A proline stands out among the valines and threonines that line this site on the filamentous hemagglutinin outer membrane protein from Cyanophyceae. It lies in a loop, while most of the surrounding surface is made of strands. The binder is a 75-residue minibinder that meets this surface with a helix and strands of its own. Every structure and every change in binding described here is predicted, not measured.

Target sequence: MKFSAPLALISITTLLPLLPSFTPSVKACTIVDATTQVAIHGSRTPAQQQNTVTTASDNNCFNNTAVGTTTQVGVSSGQVKQSNQASYYVGGGDLNNTGLTTPNVTVTPQTQVDIYSPAHDPEFLKDLRP

Starting binder: MSEELRALFEAVFEAERRTVEAALASQGVPFDVSVTLEVEERDGETIGYKRHRFRPRDESGALEPKEATNVFRIQ

Modelled complex:
């Protein structure tokens, strides 16, 4: 009545799939905001570009995702001023009456592009005589 | 939309896509992220539609697909 060899083999195989707790649950409460601000202008003063992202999750959030994206484009002969505020809330999920929760993940990259364009600068164009 | 301006947006949006995808993967929430740009010309305006699609890499169905759309205008 010794099952040690077969049980040992089964245990090793079973542990190998479980060892990827490095392959953890793909369940998470995730917020993604991707913001791009582009200024193309003839002002010799840098554009003013502001972005603020506020995030929160419910105490009982289970495996849910909120995503958003914003693009602002300013084209002007003068200075460009760009301001964006975004708020994200993620909550709920399938098992909210059981009290199960999942980890929070937040990703909020921003890209700000500020381009001086001589073609939009009246003083530059005046020097070219139209 | 000029060819030069479109190329700028496509490059910026591709960099944005890669950053989002890499950040999600690094935090253990792997999605395949795609971005598309559609452009509409109307009444002297150029209107861009930036769409991000988030498709889970894990086929277990634990994560749900998502989409985000942004509309922007260029004179």
């Amino acid at each position: 009545m010794k099952f040690s060899a077969p049980l040992a083999l089964i245990s090793i195989t079973t542990l190998l799939p479980l060892l990827p707790s490095f392959t953890p649950s793909v369940k998470a409460c995730t917020i993604v905001d991707a913001t791009t601000q582009v200024a193309i202008h003839g002002s010799r003063t840098p554009a003013q570009q502001q972005n603020t992202v506020t995030t929160a999750s419910d105490n009982n959030c289970f495996n849910n995702t909120a995503v958003g994206t914003t693009t602002q484009v300013g084209v002007s002969s003068g200075q460009v001023k760009q301001s964006n505020q975004a708020s994200y809330y993620v909550g709920g999920g399938d098992l909210n009456n059981t009290g199960l929760t999942t980890p929070n993940v937040t990703v909020t990259p921003q890209t700000q592009v500020d381009i001086y364009s001589p073609a939009h600068d009246p003083e530059f164009l005046k020097d070219l005589r139209p | 939309m000029s060819e030069e301006l479109r190329a700028l947006f496509e490059a910026v949006f591709e960099a944005e896509r890669r950053t989002v995808e890499a950040a999600l993967a690094s935090q253990g929430v792997p999605f395949d992220v795609s971005v598309t740009l559609e452009v509409e010309e109307r009444d002297g305006e150029t209107i861009g539609y930036k769409r991000h699609r988030f498709r889970p890499r894990d086929e277990s169905g634990a994560l749900e697909p998502k989409e985000a759309t942004n509309v922007f205008r260029i004179q």

Each round mutates the parent sequence, meaning the best binder so far, and is judged against it.

Round 1 is p.Phe9Met, in the binder's helix, where the phenylalanine rests against target Val38 and Val73. Predicted binding strength seems far higher than for the parent sequence. Met9 touches the same valines, while binder Val12 gains target Thr36, binder His52 gains target Thr69, and binder Asn70 gives up some hydrogen bonding. A flexible side chain may let the helix settle better than a rigid ring does. Met9 is carried forward.

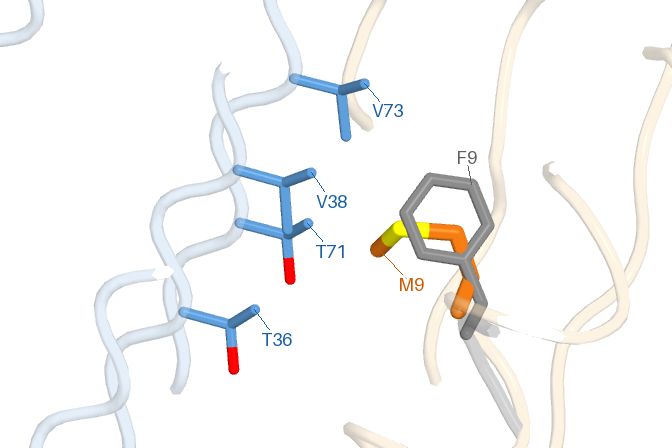
p.Phe9Met beside target Thr36, Val38, Thr71 and Val73, with the old side chain gray, the new one orange and target residues blue. Throughout, dashed lines are the polar contacts of just the one model drawn; some don't hold up in repeat predictions, and the text doesn't count them.

Round 2 is p.Gly61Leu, at a loop glycine with no lasting target contact. The variant behaves as an improved binder in the prediction. Leu61 lies against target Ser25, Val26 and Lys27, and its backbone hydrogen-bonds to target Lys27 and Asn63. The gain plausibly comes from extending the interface onto these target loops. Leu61 is kept.

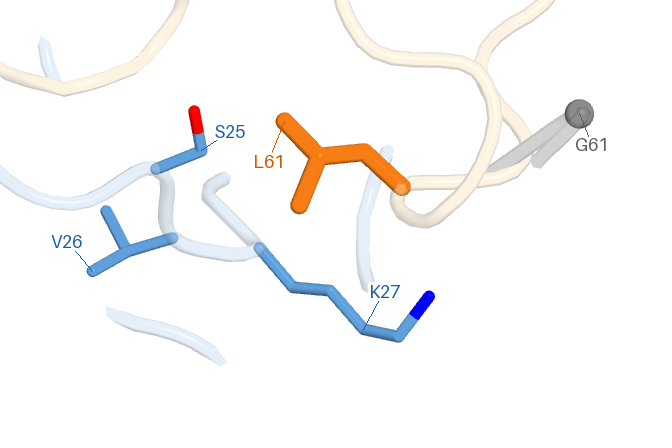
p.Gly61Leu with target Ser25, Val26 and Lys27, the old binder overlaid on the new pose.

Round 3 is p.Lys50Tyr, in the second strand, where the lysine hydrogen-bonds to target Thr69 and Thr71. Introduced into this binder, it is a large setback for predicted binding. The binder sits differently, with Tyr50 against target Pro109. A stiff aromatic ring probably cannot reach the threonine hydroxyls as the flexible amine does. Lys50 stays.

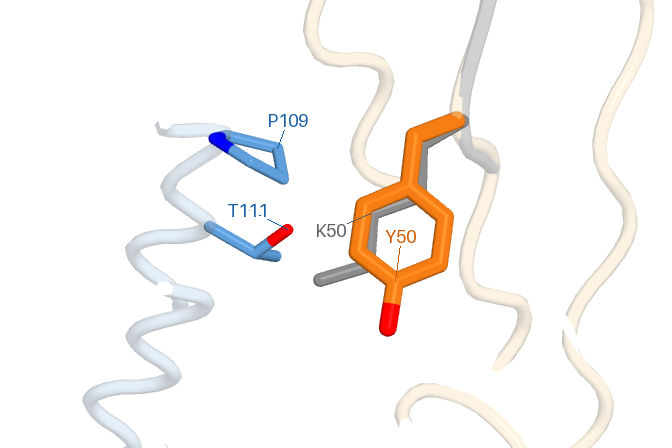
p.Lys50Tyr with target Pro109 and Thr111, the old binder overlaid on the new pose.

Round 4 combines p.Asp58Leu, p.Glu67Arg and p.Ile74Val. Loop residue Asp58 hydrogen-bonds to target Ser25, third-strand Glu67 grazes target Val67, and Ile74, in the tail, touches target Val73. The set renders the binder far less potent at binding, as modelled. None of the new side chains holds a contact, and binder Gly28 and Leu61 let go of target Val26. A loosened loop may contribute, though no mutation is isolated. All are dropped.

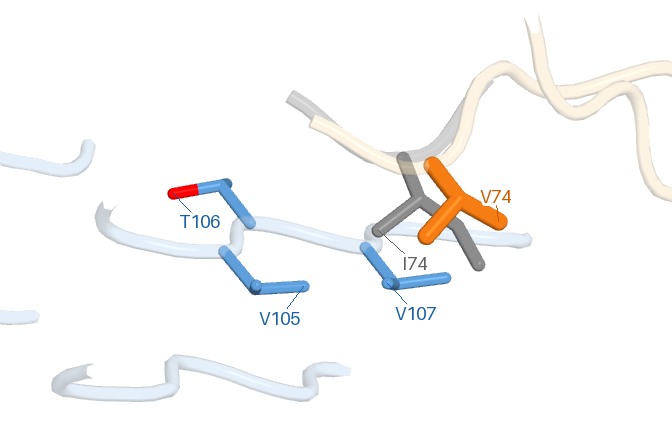
p.Ile74Val with target Val105, Thr106 and Val107, the old binder overlaid on the new pose.

Round 5 combines p.Ala23Val, p.Asn70His and p.Ile74Val. Helix residue Ala23 touches target Val107, third-strand Asn70 hydrogen-bonds to the backbone of target Thr71, and Ile74 meets target Val73. The computed call: worse. In a changed pose, Val23 meets target Val73, His70 target Pro109 and Gln110, and Val74 target Val107. Added bulk at binder position 23 or 70 may disturb the original fit. The parent sequence stands.

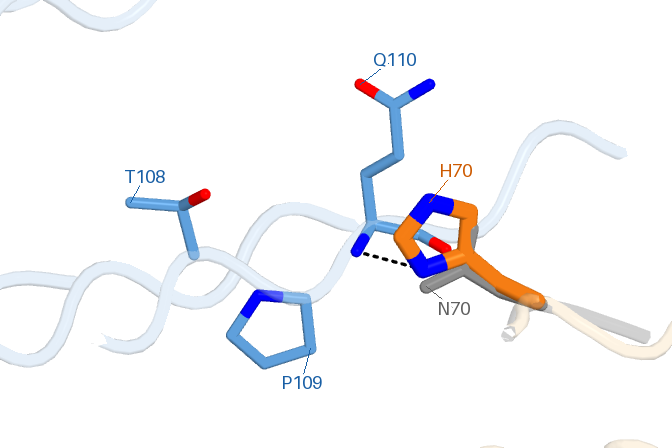
p.Asn70His with target Thr108, Pro109 and Gln110, the old binder overlaid on the new pose.

Round 6 combines p.Phe31Ala, p.Phe54Leu and p.Asp58Glu. First-strand Phe31 brushes target Thr65, second-strand Phe54 covers target Val32 and Val67, and Asp58 bonds to target Ser25. Predicted binding strength seems far lower than for the parent sequence. Leu54 still reaches both valines, but Ala31 and Glu58 hold nothing, and binder Gly28 and Leu61 again lose target Val26. Glutamate keeps the charge but may be too long for the serine, and the missing rings could also matter. The set is discarded.

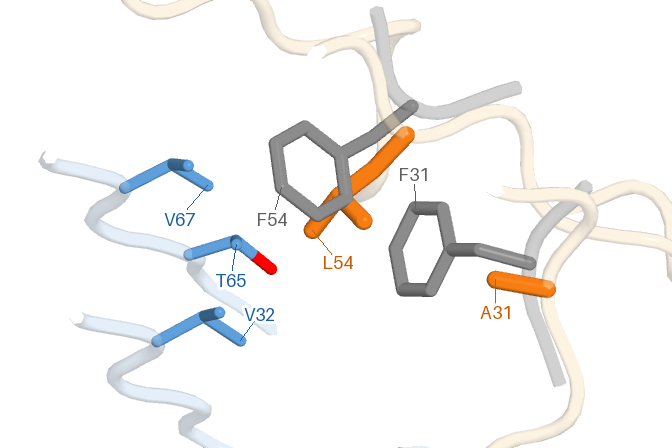
p.Phe54Leu and p.Phe31Ala with target Val32, Thr65 and Val67.

Round 7 is p.Asn70Gln alone. The asparagine lies along target Thr69 and Thr70 while bonding to the Thr71 backbone. The variant behaves as a compromised binder in the model. The pose changes, leaving Gln70 on target Pro109 and Gln110, much as with histidine. Since the amide is retained, the extra length is the likely problem. Asn70 stays.

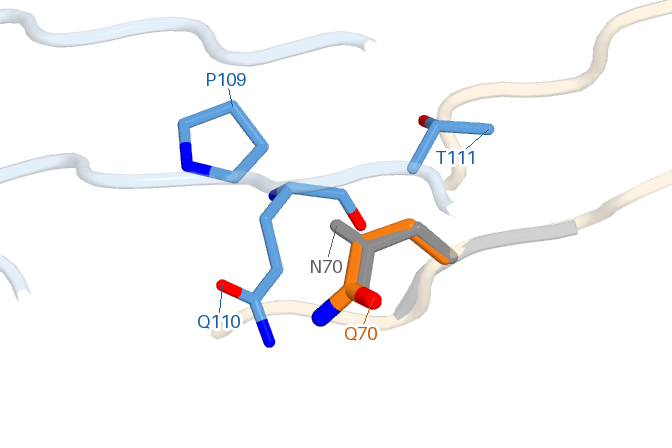
p.Asn70Gln with target Pro109, Gln110 and Thr111, the old binder overlaid on the new pose.

Round 8 combines p.Ala25Glu, p.His52Met and p.Ala62Gly. Helix residue Ala25 grazes target Thr23, second-strand His52 rests on target Thr69, and loop residue Ala62 skims target Lys27 and Asn63. Introduced together, they are an improvement for predicted binding. Met52 spans target Ala34 and Thr69, Glu25 has no stable partner, and Gly62 remains marginal. Binder Ile74 gains target Val75, while Leu61 stops packing against target Lys27. Methionine may fill the space over the small alanine, but its share cannot be separated. All three are carried forward.

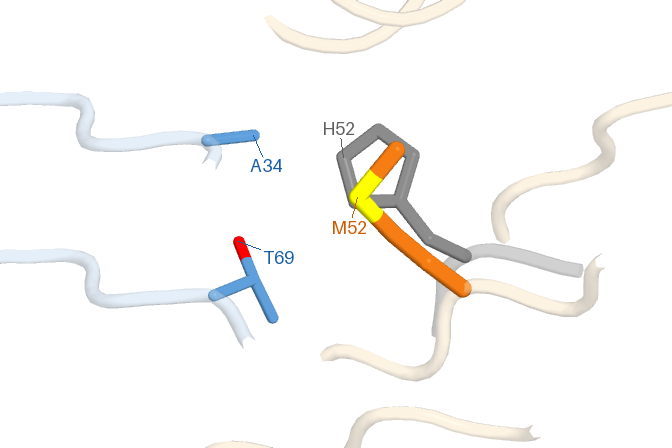
p.His52Met with target Ala34 and Thr69.

Round 9 combines p.Leu63Asn, p.Phe72Val and p.Gln75Phe. Loop residue Leu63 touches target Asn63, third-strand Phe72 covers target Thr71 and Val73, and terminal Gln75 pairs backbone to backbone with that valine. These mutations are predicted to render the binder far less potent at binding. The pose shifts: the new asparagine reaches target Ala119 and Phe124, Val72 makes only glancing contact, and Phe75 holds none. Binder Met9 and Phe13 also lose packing. Removing the ring at position 72 may undermine this hydrophobic cluster. None is kept.

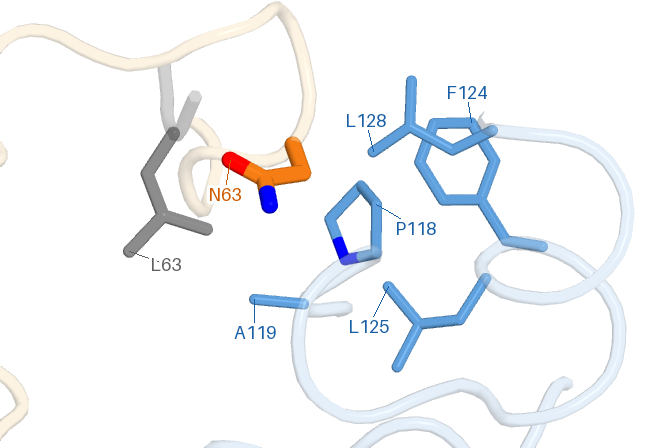
p.Leu63Asn with target Pro118, Ala119 and Phe124, the old binder overlaid on the new pose.

Round 10 combines p.Phe31Trp, p.Asp58Leu and p.Lys66Arg. Phe31 just reaches target Thr65, Asp58 bonds to target Ser25, and third-strand Lys66 lies across target Thr65 and Val67. The predicted call: worse. Trp31 now presses on target Thr65 and Arg66 hydrogen-bonds to its backbone, but Leu58 loses the serine. That loss, shared with rounds 4 and 6, may outweigh the new contacts. The parent sequence is unchanged.

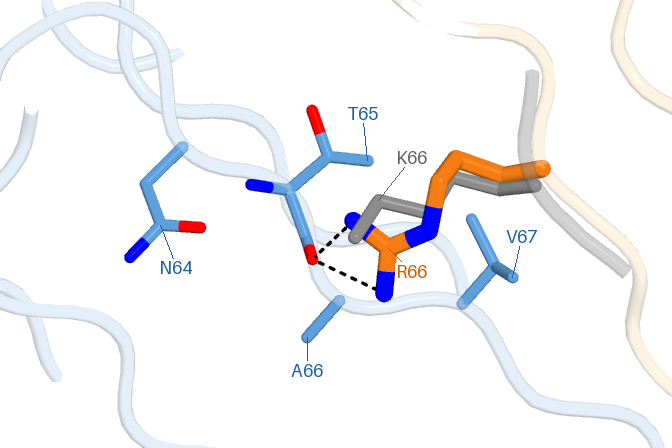
p.Lys66Arg with target Asn64, Thr65, Ala66 and Val67.

Round 11 is p.Ser60Gly, at a loop serine that only brushes target Lys27. Modelled binding strength seems lower than for the parent sequence. Gly60 has no persistent contact, and the binder adopts another pose. So faint a contact does not explain the result, although extra loop flexibility might. Ser60 stays.

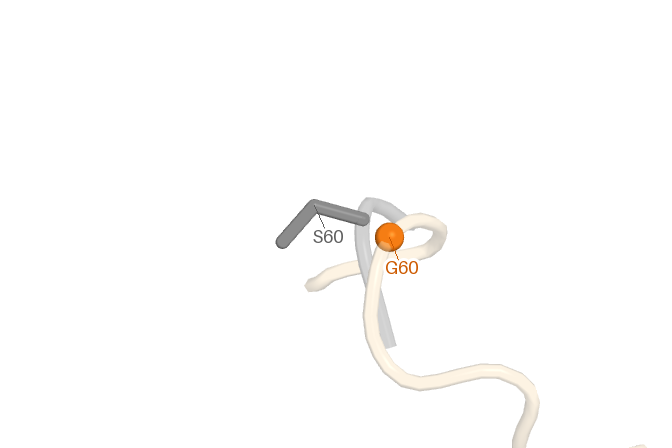
p.Ser60Gly, the old binder overlaid on the new pose, with no target residue near enough to draw.

Round 12 is p.Asn70Thr, replacing the strand asparagine that bonds to the backbone of target Thr71. In the prediction, the variant behaves as a binder equivalent to the parent sequence. The new threonine lies against target Thr69, Thr70 and Thr71 without that bond, and binder Gln75 loses its backbone pairing with target Val73. A compact, strand-favoring residue may compensate through packing, which suggests that size matters more here than the hydrogen bond. The mutation is not adopted.

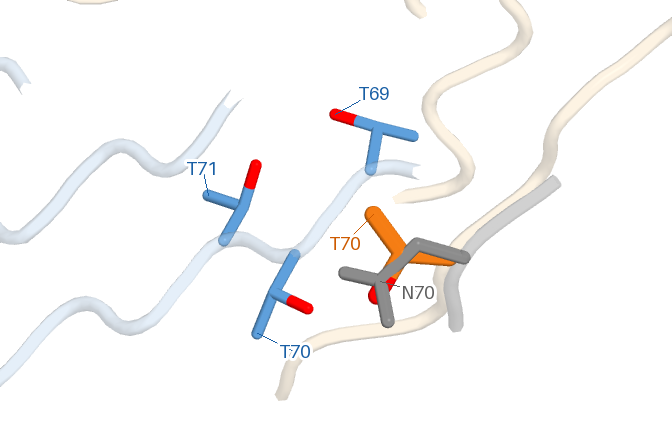
p.Asn70Thr with target Thr69, Thr70 and Thr71.

Round 13 combines p.Glu16Ile, p.Gln27Ile and p.Gln75Met. In the helix, Glu16 touches target Ala34 and hydrogen-bonds to target Thr36, and Gln27 rests on target Val105. Gln75 pairs with the backbone of target Val73. Introduced into this binder, the set is a large setback for computed binding. In a different pose, Ile16 and Met75 only skim the target, and Ile27 meets target Val75. Isoleucine cannot replace the glutamate's hydrogen bond, which is one possible cause. All are dropped.

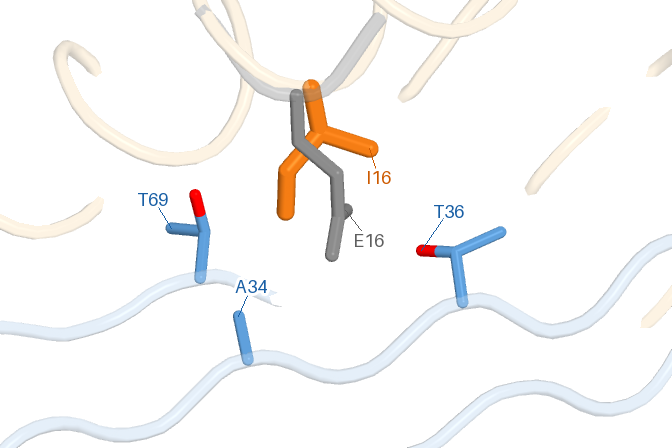
p.Glu16Ile with target Ala34, Thr36 and Thr69, the old binder overlaid on the new pose.

Round 14 is p.Leu8Val, at a helix position in light contact with target Val38, Ile40 and Ile115. It renders the binder neither more nor less potent at binding, as predicted. Val8 makes no lasting contact, so the leucine probably contributes little at this edge. The parent sequence keeps Leu8.

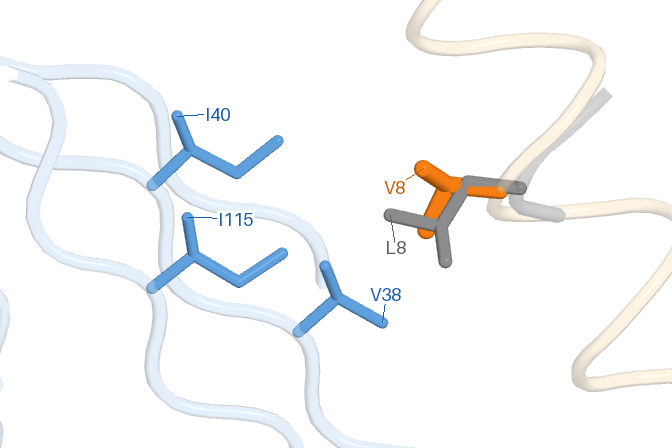
p.Leu8Val with target Val38, Ile40 and Ile115.

Round 15 is p.Phe13Asn, in the helix, where the ring covers target Thr36 and Thr71. The computed call: no real difference. Asn13 holds no contact, and binder Lys50 loses target Thr69 while keeping its bond to Thr71. The contacts do not explain why these losses are tolerated. Phe13 is retained.

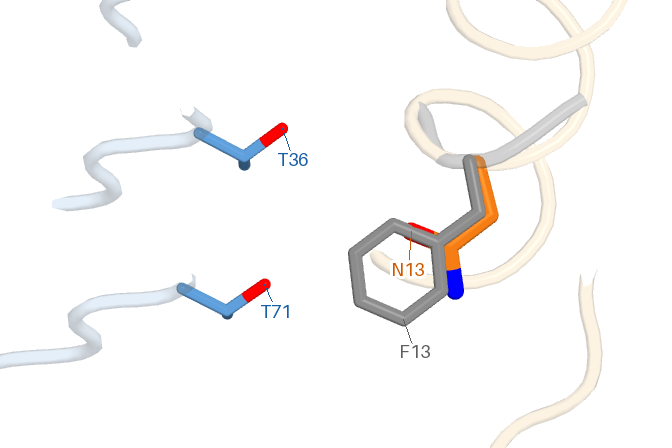
p.Phe13Asn with target Thr36 and Thr71.

Round 16 combines p.Glu16Gln, p.Lys50Ile and p.Leu63Glu. Glu16 bonds to target Thr36, Lys50 bonds to target Thr69 and Thr71, and Leu63 leans on target Asn63. Predicted binding strength seems far lower than for the parent sequence. In a shifted pose, Gln16 keeps the Thr36 bond and adds bonds to the backbone of target Ala34 and Thr70, but Ile50 merely grazes target Thr111 and Glu63 is disengaged. Losing the lysine is a plausible cause, given round 3, though it is not isolated here. The set is discarded.

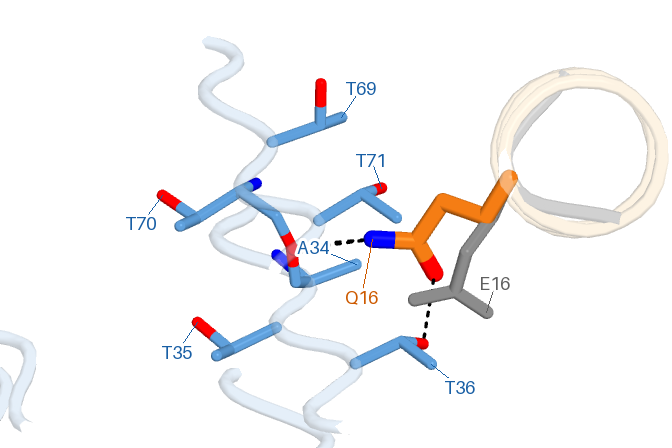
p.Glu16Gln with target Ala34 to Thr36 and Thr69 to Thr71, the old binder overlaid on the new pose.

The best design of the series is the round 8 variant, which carries p.Phe9Met, p.Ala25Glu, p.His52Met, p.Gly61Leu and p.Ala62Gly. It is predicted to bind far better than the start, and its interface is modelled with confidence.

Final binder: MSEELRALMEAVFEAERRTVEAALESQGVPFDVSVTLEVEERDGETIGYKRMRFRPRDESLGLEPKEATNVFRIQ

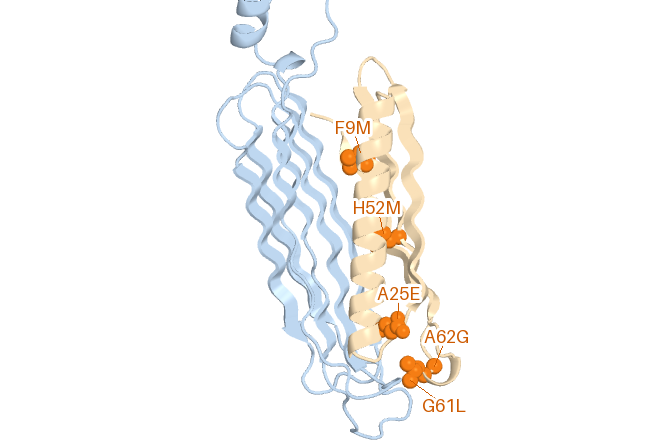
The whole final complex, with the target pale blue, the binder pale orange and side chains that differ from the start as orange spheres.

The predictions favor a binder that covers this target's valines with nonpolar side chains and offers polar partners to its threonines. The clearest preferences are for flexible methionine over phenylalanine at binder position 9, against target Val38 and Val73, and for leucine over glycine at 61, against target Ser25 and Val26. At 50 they favor lysine, which reaches target Thr69 and Thr71. Position 70 suits a compact residue, either asparagine or threonine.

Evidence from combined mutations, which is less certain, supports a hydrogen-bonding side chain at binder position 16 for target Thr36, a short aspartate at 58 for target Ser25, methionine at 52, and large hydrophobic residues at 54, 72 and 74. Binder Val20, Ala23 and Leu24 cover the patch formed by target Val32, Val107 and Pro109, though their preferences are little tested. Positions 8 and 13 each tolerate the smaller residue tried.

The predictions disfavor longer or bulkier side chains at 70, tyrosine and probably isoleucine at 50, and glycine at 60. The variants carrying these all move the binder on the target, and the contacts they pick up do not restore predicted binding.